# Stepwise Substitution of a Nanobody Against Leucine-Rich Repeat-Containing Protein 20

The target is leucine-rich repeat-containing protein 20 from Parachela.

Target sequence: MAAAGVAVTRVVRRCHEGQRSQNLDLSACTLKSFPDAVYFLLRNTRLLSCMLEQNQITKIPPKFFFNFNALTVLNLRSNRLTSLPDEVSRIGDLRILDISANRFTDFPHVVIHMPKIQVVLAQENEITEVDTADLKSASRSLKQINLQKNPLSRQTHFQLERLTNERALTFDVSCSPYIENFADVD

Starting nanobody (VHH), numbered sequentially along the chain: QVQLVESGGGLVQAGGSLRLSCAASGFTSDLYEEAWYRQAPGKEREWVAAIWSGGGNIRYADSVKGRFTISRDNAKNTVYLQMNSLKPEDTAVYYCNVEVINLRPPSENYWGQGTQVTVSA

Predicted starting complex, target first:
Amino acid sequence: MAAAGVAVTRVVRRCHEGQRSQNLDLSACTLKSFPDAVYFLLRNTRLLSCMLEQNQITKIPPKFFFNFNALTVLNLRSNRLTSLPDEVSRIGDLRILDISANRFTDFPHVVIHMPKIQVVLAQENEITEVDTADLKSASRSLKQINLQKNPLSRQTHFQLERLTNERALTFDVSCSPYIENFADVD
Amino acid sequence: QVQLVESGGGLVQAGGSLRLSCAASGFTSDLYEEAWYRQAPGKEREWVAAIWSGGGNIRYADSVKGRFTISRDNAKNTVYLQMNSLKPEDTAVYYCNVEVINLRPPSENYWGQGTQVTVSA
Repeated sequence: MAAAGVAVTRVVRRCHEGQRSQNLDLSACTLKSFPDAVYFLLRNTRLLSCMLEQNQITKIPPKFFFNFNALTVLNLRSNRLTSLPDEVSRIGDLRILDISANRFTDFPHVVIHMPKIQVVLAQENEITEVDTADLKSASRSLKQINLQKNPLSRQTHFQLERLTNERALTFDVSCSPYIENFADVD
Repeated sequence: QVQLVESGGGLVQAGGSLRLSCAASGFTSDLYEEAWYRQAPGKEREWVAAIWSGGGNIRYADSVKGRFTISRDNAKNTVYLQMNSLKPEDTAVYYCNVEVINLRPPSENYWGQGTQVTVSA
């Protein structure tokens, strides 16, 4: 059996399972992009969850969010993503977003304002800055943001610590301890 | 296996205080919410308060705001409900609930057996 034939058969089988269960599992499928065939195979399915972890995906096209707008869970962990399109906000029932272990340099602030969002897992990225004023206006449904193992700037670290001490946020934010670069003396 | 053990119920006069405890064990996820519910005789079970596993996102039903405080001790994996200024209307069986958030729906819900709180006039 050719390797390409096995890969296509696996995606088709996973889509058929997703039709039945409303949960699509395309994890660990060596995907470099979201397969266009999935839009056709699942055109009449109201998906509730989509598992895409452990692939090599570099972007999620806006079409995805228009087609699968009933998702409550989206797992994109362990891919090569640098951003999400603003169209992610079309998933009005999204509760859980996992973008951990990717290559994000900016936190996708649009997500924390989604009306039912509860958990945003963003650990193990390259995020340096977070707009801490924007965190104060996050949706009331939000329970946790995980920012551990990101190279957060000193300013962002300081602001997050201040917000925590003042109890200014209604949700938990976790981040790694700040490690100071020491070379400031003449 | 998941186990929830409530304690701290009892009889108290109106205006008094009680502290309920719920010790949780047997689940491995750190994505969960702990809540207290109550059910008075002849009424439906109603939500009272909730706290996220990390200690944040604390929420209260309007009927208990300002009188009840939910908190947790992460070291003991125990959640507490401090009930002050108790009223006869607070009389109910109080249930501990844990909702484990799964990346594959549906979420899992676990319930304790309940503890009786009785508030005399």

All structures and binding effects described here are inferred by computation; none has been observed in an experiment.

## 1. Trial 1: L31I + G54D + G55N + G56Y

Should L31I + G54D + G55N + G56Y be adopted, the target is predicted to be held much more weakly. In the starting design, Leu31 in CDR1 rests against target Leu121. The three glycines sit in CDR2 beside target Asp172, where the backbone of Gly56 forms a hydrogen bond. With all four substitutions, the model settles on no dependable arrangement, so the new contacts cannot be read. One possible contributor is G54D, which brings a negative charge towards the like-charged Asp172, but the four changes are not separated. The starting sequence remains the working design.

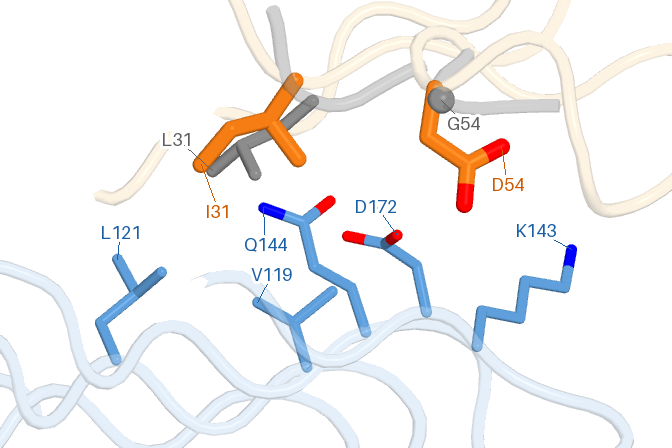
Close-up of L31I and G54D, with the old side chains gray, the new ones orange and target residues Val119, Leu121, Lys143, Gln144 and Asp172 blue. Each close-up shows one of several predicted models, with close polar atoms joined by dashes; the text follows the consensus of the predictions, so the two can differ.

## 2. Trial 2: N57L

The predicted interface for N57L is likely worse than that of the working design. Asn57, in CDR2, is richly bonded: its side chain forms hydrogen bonds to the backbone of target Leu142 and Thr170 and another to Lys143, while its own backbone pairs with that of Thr170. It also lies against Lys143. Leu57 retains only this last contact, and Leu31 and Gly56 lose their contacts with Leu121 and Asp172. The likely reason is that leucine's nonpolar side chain cannot replace the lost hydrogen bonds in this setting. Asn57 stays.

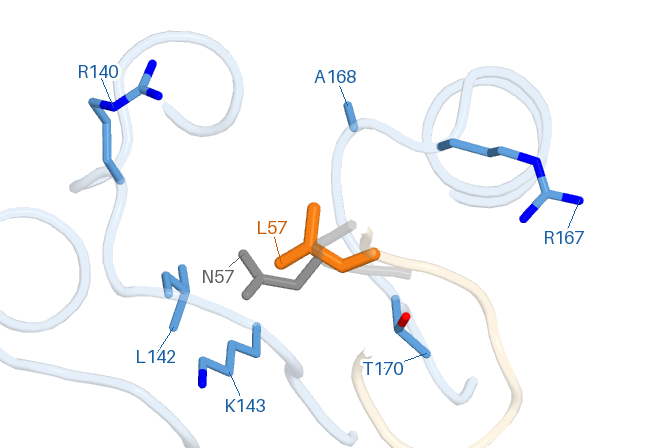
Close-up of N57L, showing target residues Arg140, Leu142, Lys143, Arg167, Ala168 and Thr170.

## 3. Trial 3: I101L

Predicted binding by the I101L variant resembles that of the working design. Ile101, in CDR3, sits against target Ile96; Leu101 instead meets the target at Gln118. Elsewhere, Leu31 adds a contact with Val119. The even result plausibly reflects how alike the two side chains are, both being nonpolar and of similar size. The substitution is not carried forward, so Ile101 remains.

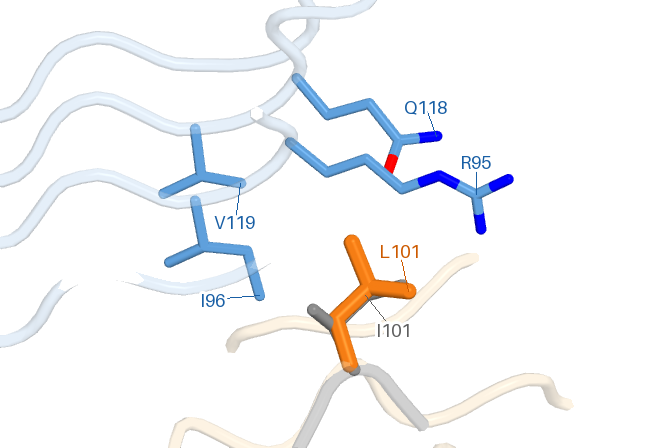
Close-up of I101L, showing target residues Arg95, Ile96, Gln118 and Val119.

## 4. Trial 4: L31I + N57S + R59E + L103S

Swap in L31I + N57S + R59E + L103S and the binder ends up, by prediction, a weaker one. Ile31 moves from Leu121 to Gln144. Ser57 keeps a hydrogen bond to Lys143 but loses the rest of asparagine's network. In CDR2, Arg59 had faced Lys143 with a like charge, and Glu59 forms a salt bridge with it instead. In CDR3, Leu103 gives up Ile96, while Ser103 makes hydrogen bonds to Asn75 and Asp98.

Pro105 gains contact with Met51, but Trp52 no longer touches Gln144 and Glu33 loses its own salt bridge with Lys143. The new charge pair may therefore replace an old one rather than add to it. No single substitution can be blamed, and none is kept.

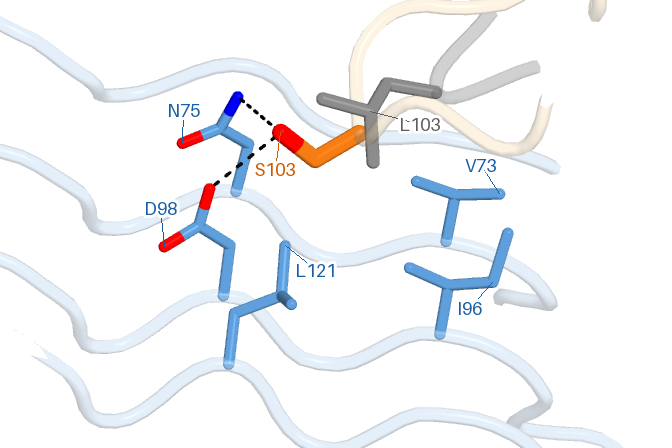
Close-up of L103S, showing target residues Val73, Asn75, Ile96, Asp98 and Leu121.

## 5. Trial 5: G54A + P105R

Our calculations indicate that G54A + P105R favors complex formation with the target. Gly54 lies near Asp172, whereas Ala54 only skirts Gln144. In CDR3, Pro105 rests against Ser49 and Val73, and Arg105 reaches Asn23 instead. The backbones of Leu103 and Arg104 gain hydrogen bonds to Asn75 and Ser49.

There are also costs: Leu31 leaves Leu121, Gly56 leaves Asp172, Leu103 leaves Ile96, and Arg59 comes near the like-charged Arg140. The new backbone bonds in CDR3 may outweigh these losses, though the two substitutions are not tested apart. Both are carried forward, and this variant becomes the working design.

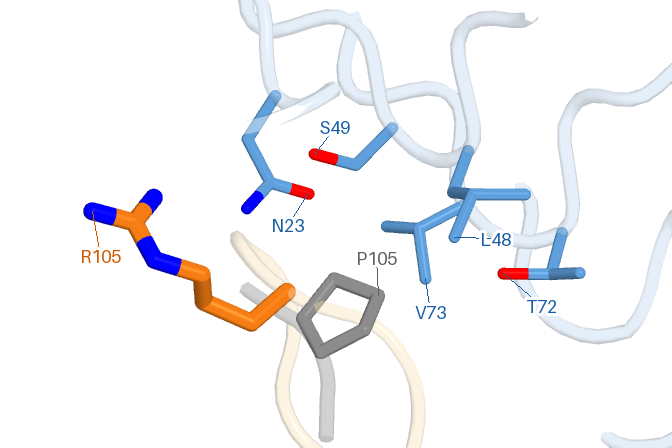
Close-up of P105R, showing target residues Asn23, Leu48, Ser49, Thr72 and Val73.

## 6. Trial 6: P106R

Should P106R be adopted, the target is predicted to be held more weakly. Pro106, in CDR3, sits snugly against target Leu48. Arg106 makes only marginal contact with Leu48 and Gln22. The probable reason is polarity: a charged side chain is a poor substitute for a nonpolar one beside leucine. Arg59 also moves away from Arg140, which should ease repulsion if anything, so it does not account for the decline. Pro106 is retained.

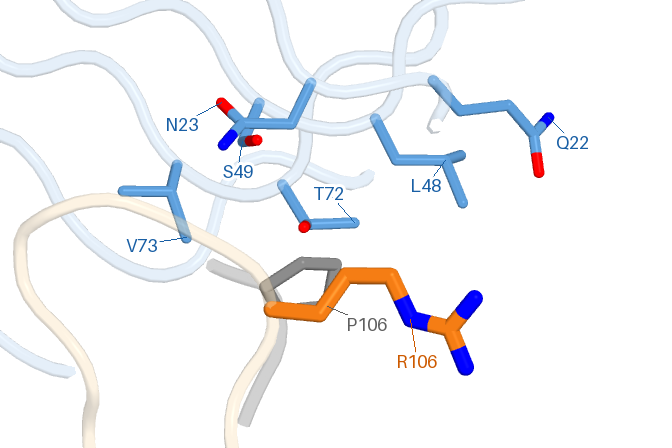
Close-up of P106R, showing target residues Gln22, Asn23, Leu48, Ser49, Thr72 and Val73.

## 7. Trial 7: L103M + R105T

The predicted interface for L103M + R105T is likely far worse than that of the working design. Leu103 touches Leu121 and bonds to Asn75 through its backbone. Met103 loses both contacts yet spreads over Met51, Val73, Asn75 and Ile96. Arg105 had covered Asn23, while the shorter Thr105 finds no lasting partner on the target.

Leu31 gains Val119, and Arg59 no longer sits near Arg140. However, Arg104 loses its backbone hydrogen bond to Ser49, and Glu99 in CDR3 loses its salt bridge with target Arg95. Losing that pairing of opposite charges may weigh heavily. The two substitutions cannot be judged separately, and neither is kept.

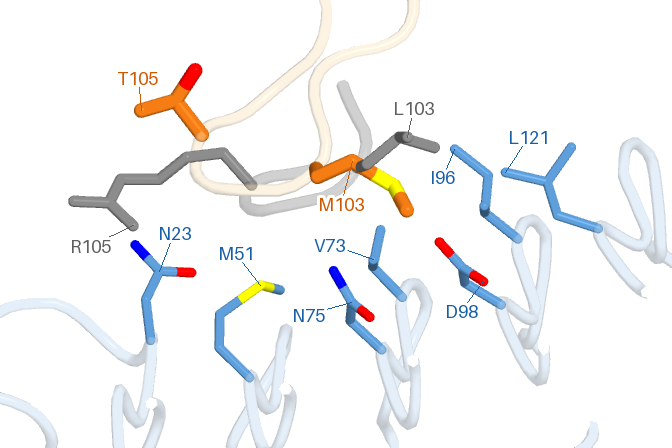
Close-up of L103M and R105T, showing target residues Asn23, Met51, Val73, Asn75, Ile96, Asp98 and Leu121.

## 8. Trial 8: N57D + P106N

Predicted binding by the N57D + P106N variant trails that of the working design. In the current arrangement, Asn57 merely lies against Lys143. Asp57 keeps that contact and adds a salt bridge with the same lysine. Asn106 stays against Leu48, as Pro106 does, and gains a hydrogen bond to Thr72. The only recorded loss is the closeness of Arg59 to the like-charged Arg140. These contacts do not explain the decline. Asn57 and Pro106 both remain.

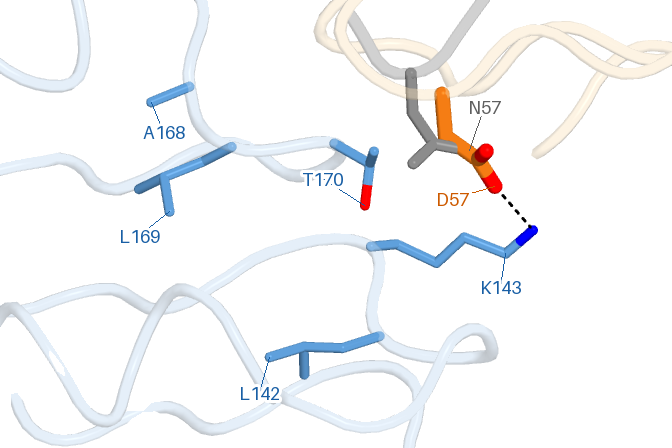
Close-up of N57D, showing target residues Leu142, Lys143, Ala168, Leu169 and Thr170.

## 9. Trial 9: N57W

Swap in N57W and the binder ends up, by prediction, a stronger one. Asn57 contributes only its contact with Lys143. Trp57 preserves this and adds a side-chain hydrogen bond to the backbone of Arg140, while nearby Ala54 comes to rest on Thr170. A large aromatic surface beside a positively charged lysine is a favorable match, which may explain part of the gain. N57W is carried forward into the new working design.

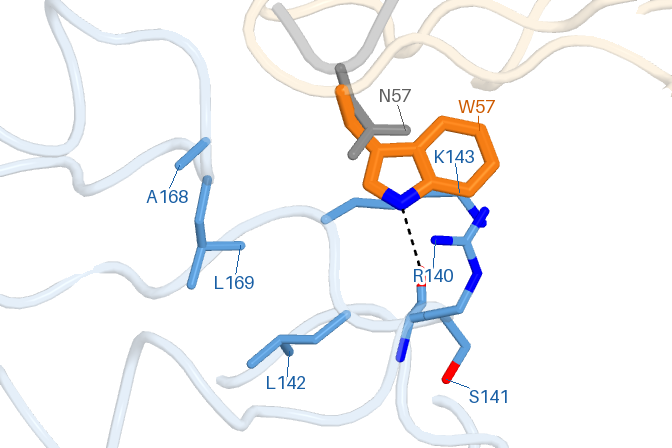
Close-up of N57W, showing target residues Arg140, Ser141, Leu142, Lys143, Ala168 and Leu169.

## 10. Trial 10: I58Y + S107Y

Our calculations indicate that I58Y + S107Y disfavors complex formation with the target. Ile58, in CDR2, only grazes Arg167, and Tyr58 has no lasting contact. Ser107, in CDR3, is close to Arg95; Tyr107 both covers this arginine and hydrogen-bonds to it.

The whole binder shifts on the target, however. Leu103 gains Ile96 but loses Leu121 and its backbone bond to Asn75, Arg104 gains a hydrogen bond to Ser27, and Ala54 leaves Thr170. The added bulk may force this shift, at a cost greater than the local gain. Neither tyrosine is adopted.

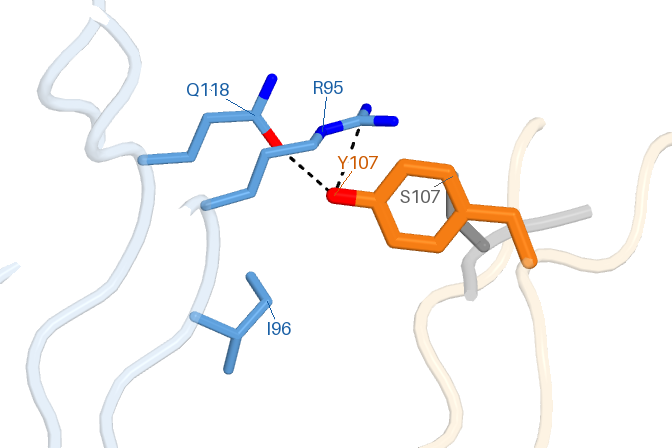
Close-up of S107Y, showing target residues Arg95, Ile96 and Gln118.

## 11. Trial 11: L31F + S107P

Should L31F + S107P be adopted, the target is predicted to be held about equally tightly. Leu31 now sits only at the edge of Gln144, whereas Phe31 covers Ile96, Val119 and Leu121. Pro107 reaches Thr72 and Arg95, and Leu103 gains Ile96. Against this, Ala54 leaves Thr170, and the backbone hydrogen bonds from Leu103 to Asn75 and from Arg104 to Ser49 disappear. New nonpolar contact and lost polar contact may roughly cancel. Neither substitution is carried forward.

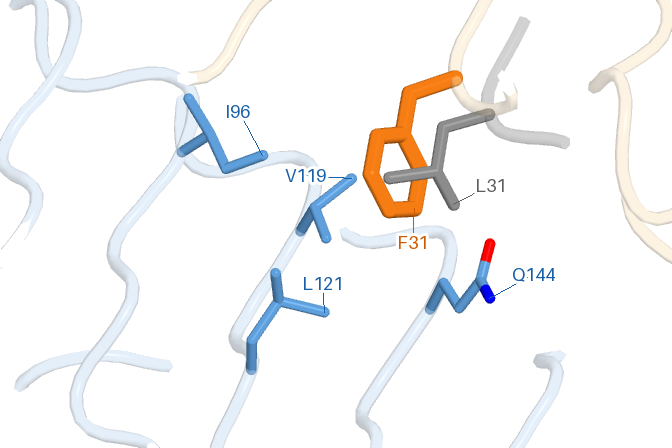
Close-up of L31F, showing target residues Ile96, Val119, Leu121 and Gln144.

## 12. Trial 12: L31F + W57L + I101L + N102T

The predicted interface for L31F + W57L + I101L + N102T is likely better than that of the working design. Phe31 covers Ile96, Val119, Leu121 and Gln144. Leu57 gives up tryptophan's bond to Arg140 but touches Phe171 as well as Lys143. Leu101 trades Ile96 for Gln118, and Thr102, like Asn102, stays at the margin of Val73 and Ile96.

Leu103 gains Ile96 and Ser107 gains a hydrogen bond to Arg95, while Ala54 loses Thr170 and Leu103 loses its backbone bond to Asn75. Nonpolar Phe31 suits its largely nonpolar surroundings, a plausible contributor, but the four effects are not isolated. All four are carried forward.

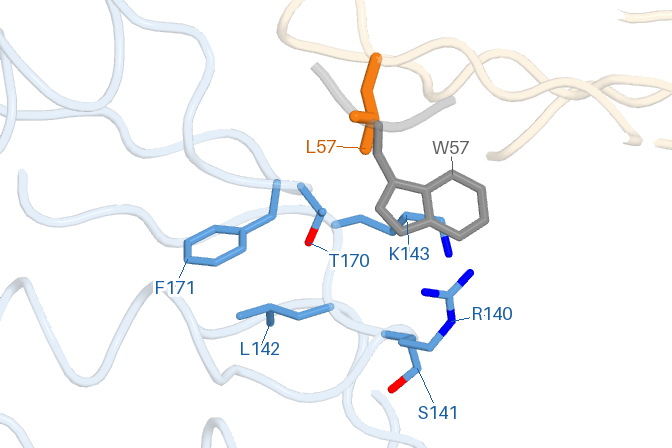
Close-up of W57L, showing target residues Arg140, Ser141, Leu142, Lys143, Thr170 and Phe171.

## 13. Trial 13: F31Y + W52F + L57Y + S107Q

Predicted binding by the F31Y + W52F + L57Y + S107Q variant trails far behind that of the working design. Before the change, Phe31 and Leu57 hold the contacts just described, and Ser107 bonds to Arg95. Trp52, in CDR2, lies against Val119 and Lys143 and hydrogen-bonds to Gln144. Afterwards the model offers no reliable placement, so the replacements' contacts are unknown. Phenylalanine's side chain cannot form the hydrogen bond that Trp52 makes, which may contribute. None of the four is kept.

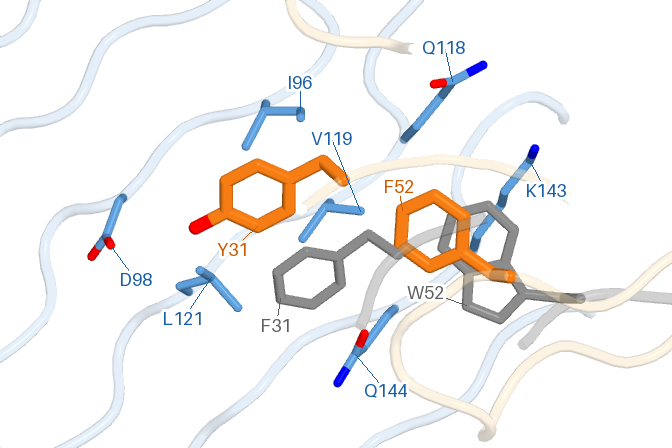
Close-up of F31Y and W52F, showing target residues Ile96, Asp98, Gln118, Val119, Leu121, Lys143 and Gln144.

## 14. Trial 14: W52Y + L101Y + L103W + P106Q

Swap in W52Y + L101Y + L103W + P106Q and the binder ends up, by prediction, a much weaker one. The four original residues span the interface: Trp52 at Val119, Lys143 and Gln144, Leu101 at Gln118, Leu103 at Ile96 and Leu121, and Pro106 at Leu48. Again no trustworthy arrangement emerges. The larger aromatic side chains at 101 and 103 may not fit where leucines did, but this remains a guess with four simultaneous changes. The working design is unchanged.

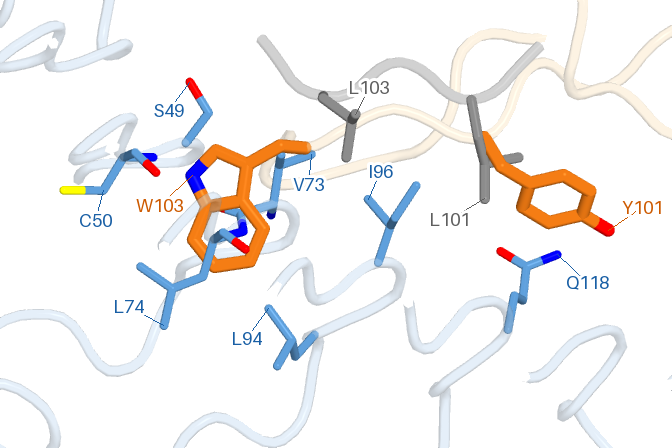
Close-up of L103W and L101Y, with the variant laid onto the earlier design's pose and target residues Ser49, Cys50, Val73, Leu74, Leu94, Ile96 and Gln118 shown.

## 15. Trial 15: N109D

Our calculations indicate that N109D is roughly neutral toward complex formation with the target. Asn109 lies in CDR3 but has no lasting contact with the target, and neither does Asp109. The one recorded difference is that Arg59 no longer sits near Arg140. A side chain this remote from the target probably has little direct influence. Asn109 stays.

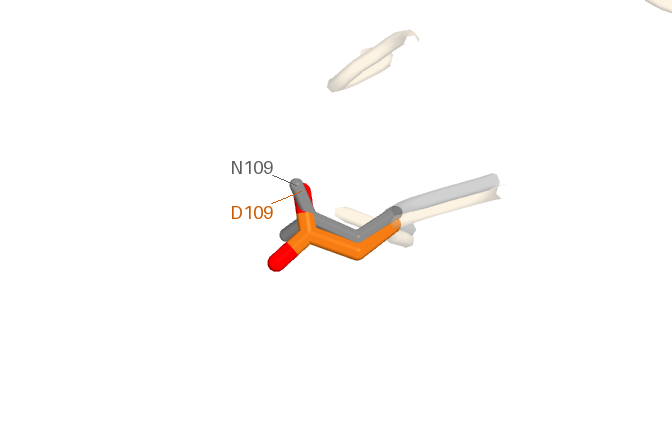
Close-up of N109D, with no target residue close enough to be drawn.

## The final design

The best design is the one reached in trial 12, predicted to bind far better than the start. It carries L31F, G54A, N57L, I101L, N102T and P105R.

Final nanobody sequence: QVQLVESGGGLVQAGGSLRLSCAASGFTSDFYEEAWYRQAPGKEREWVAAIWSAGGLIRYADSVKGRFTISRDNAKNTVYLQMNSLKPEDTAVYYCNVEVLTLRRPSENYWGQGTQVTVSA

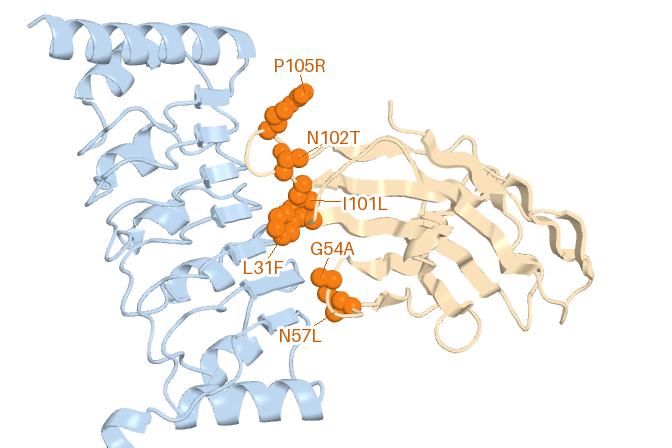
The whole final complex, with the target pale blue, the binder pale orange and the side chains that differ from the start shown as orange spheres.

## What this target wants from a binder

The predictions favor a nonpolar center framed by charged and polar contacts. At position 31, phenylalanine covers Ile96, Val119 and Leu121, although its benefit was never isolated. Leucine at 103 serves the same region; serine, methionine and tryptophan there all appear in weaker combinations. Position 101 accepts isoleucine or leucine, and proline at 106 suits Leu48 better than arginine does.

Around this center, Glu33 pairs with Lys143, Glu99 with Arg95, and Arg104 with Asp25 and Glu53. These acidic and basic partners are worth preserving. Trp52 combines nonpolar contact with a hydrogen bond to Gln144, and both variants that replace it fare much worse, though always alongside other changes.

Position 57 depends on context. Leucine is unfavorable alone in the starting design, yet it belongs to the final one; tryptophan helps in between. A substitution there is best reassessed whenever its surroundings change.

The predictions advise against charge beside Leu48 and, more tentatively, against extra bulk at 101, 103 and 107. They also caution that a new local contact, even a salt bridge, does not guarantee a better complex.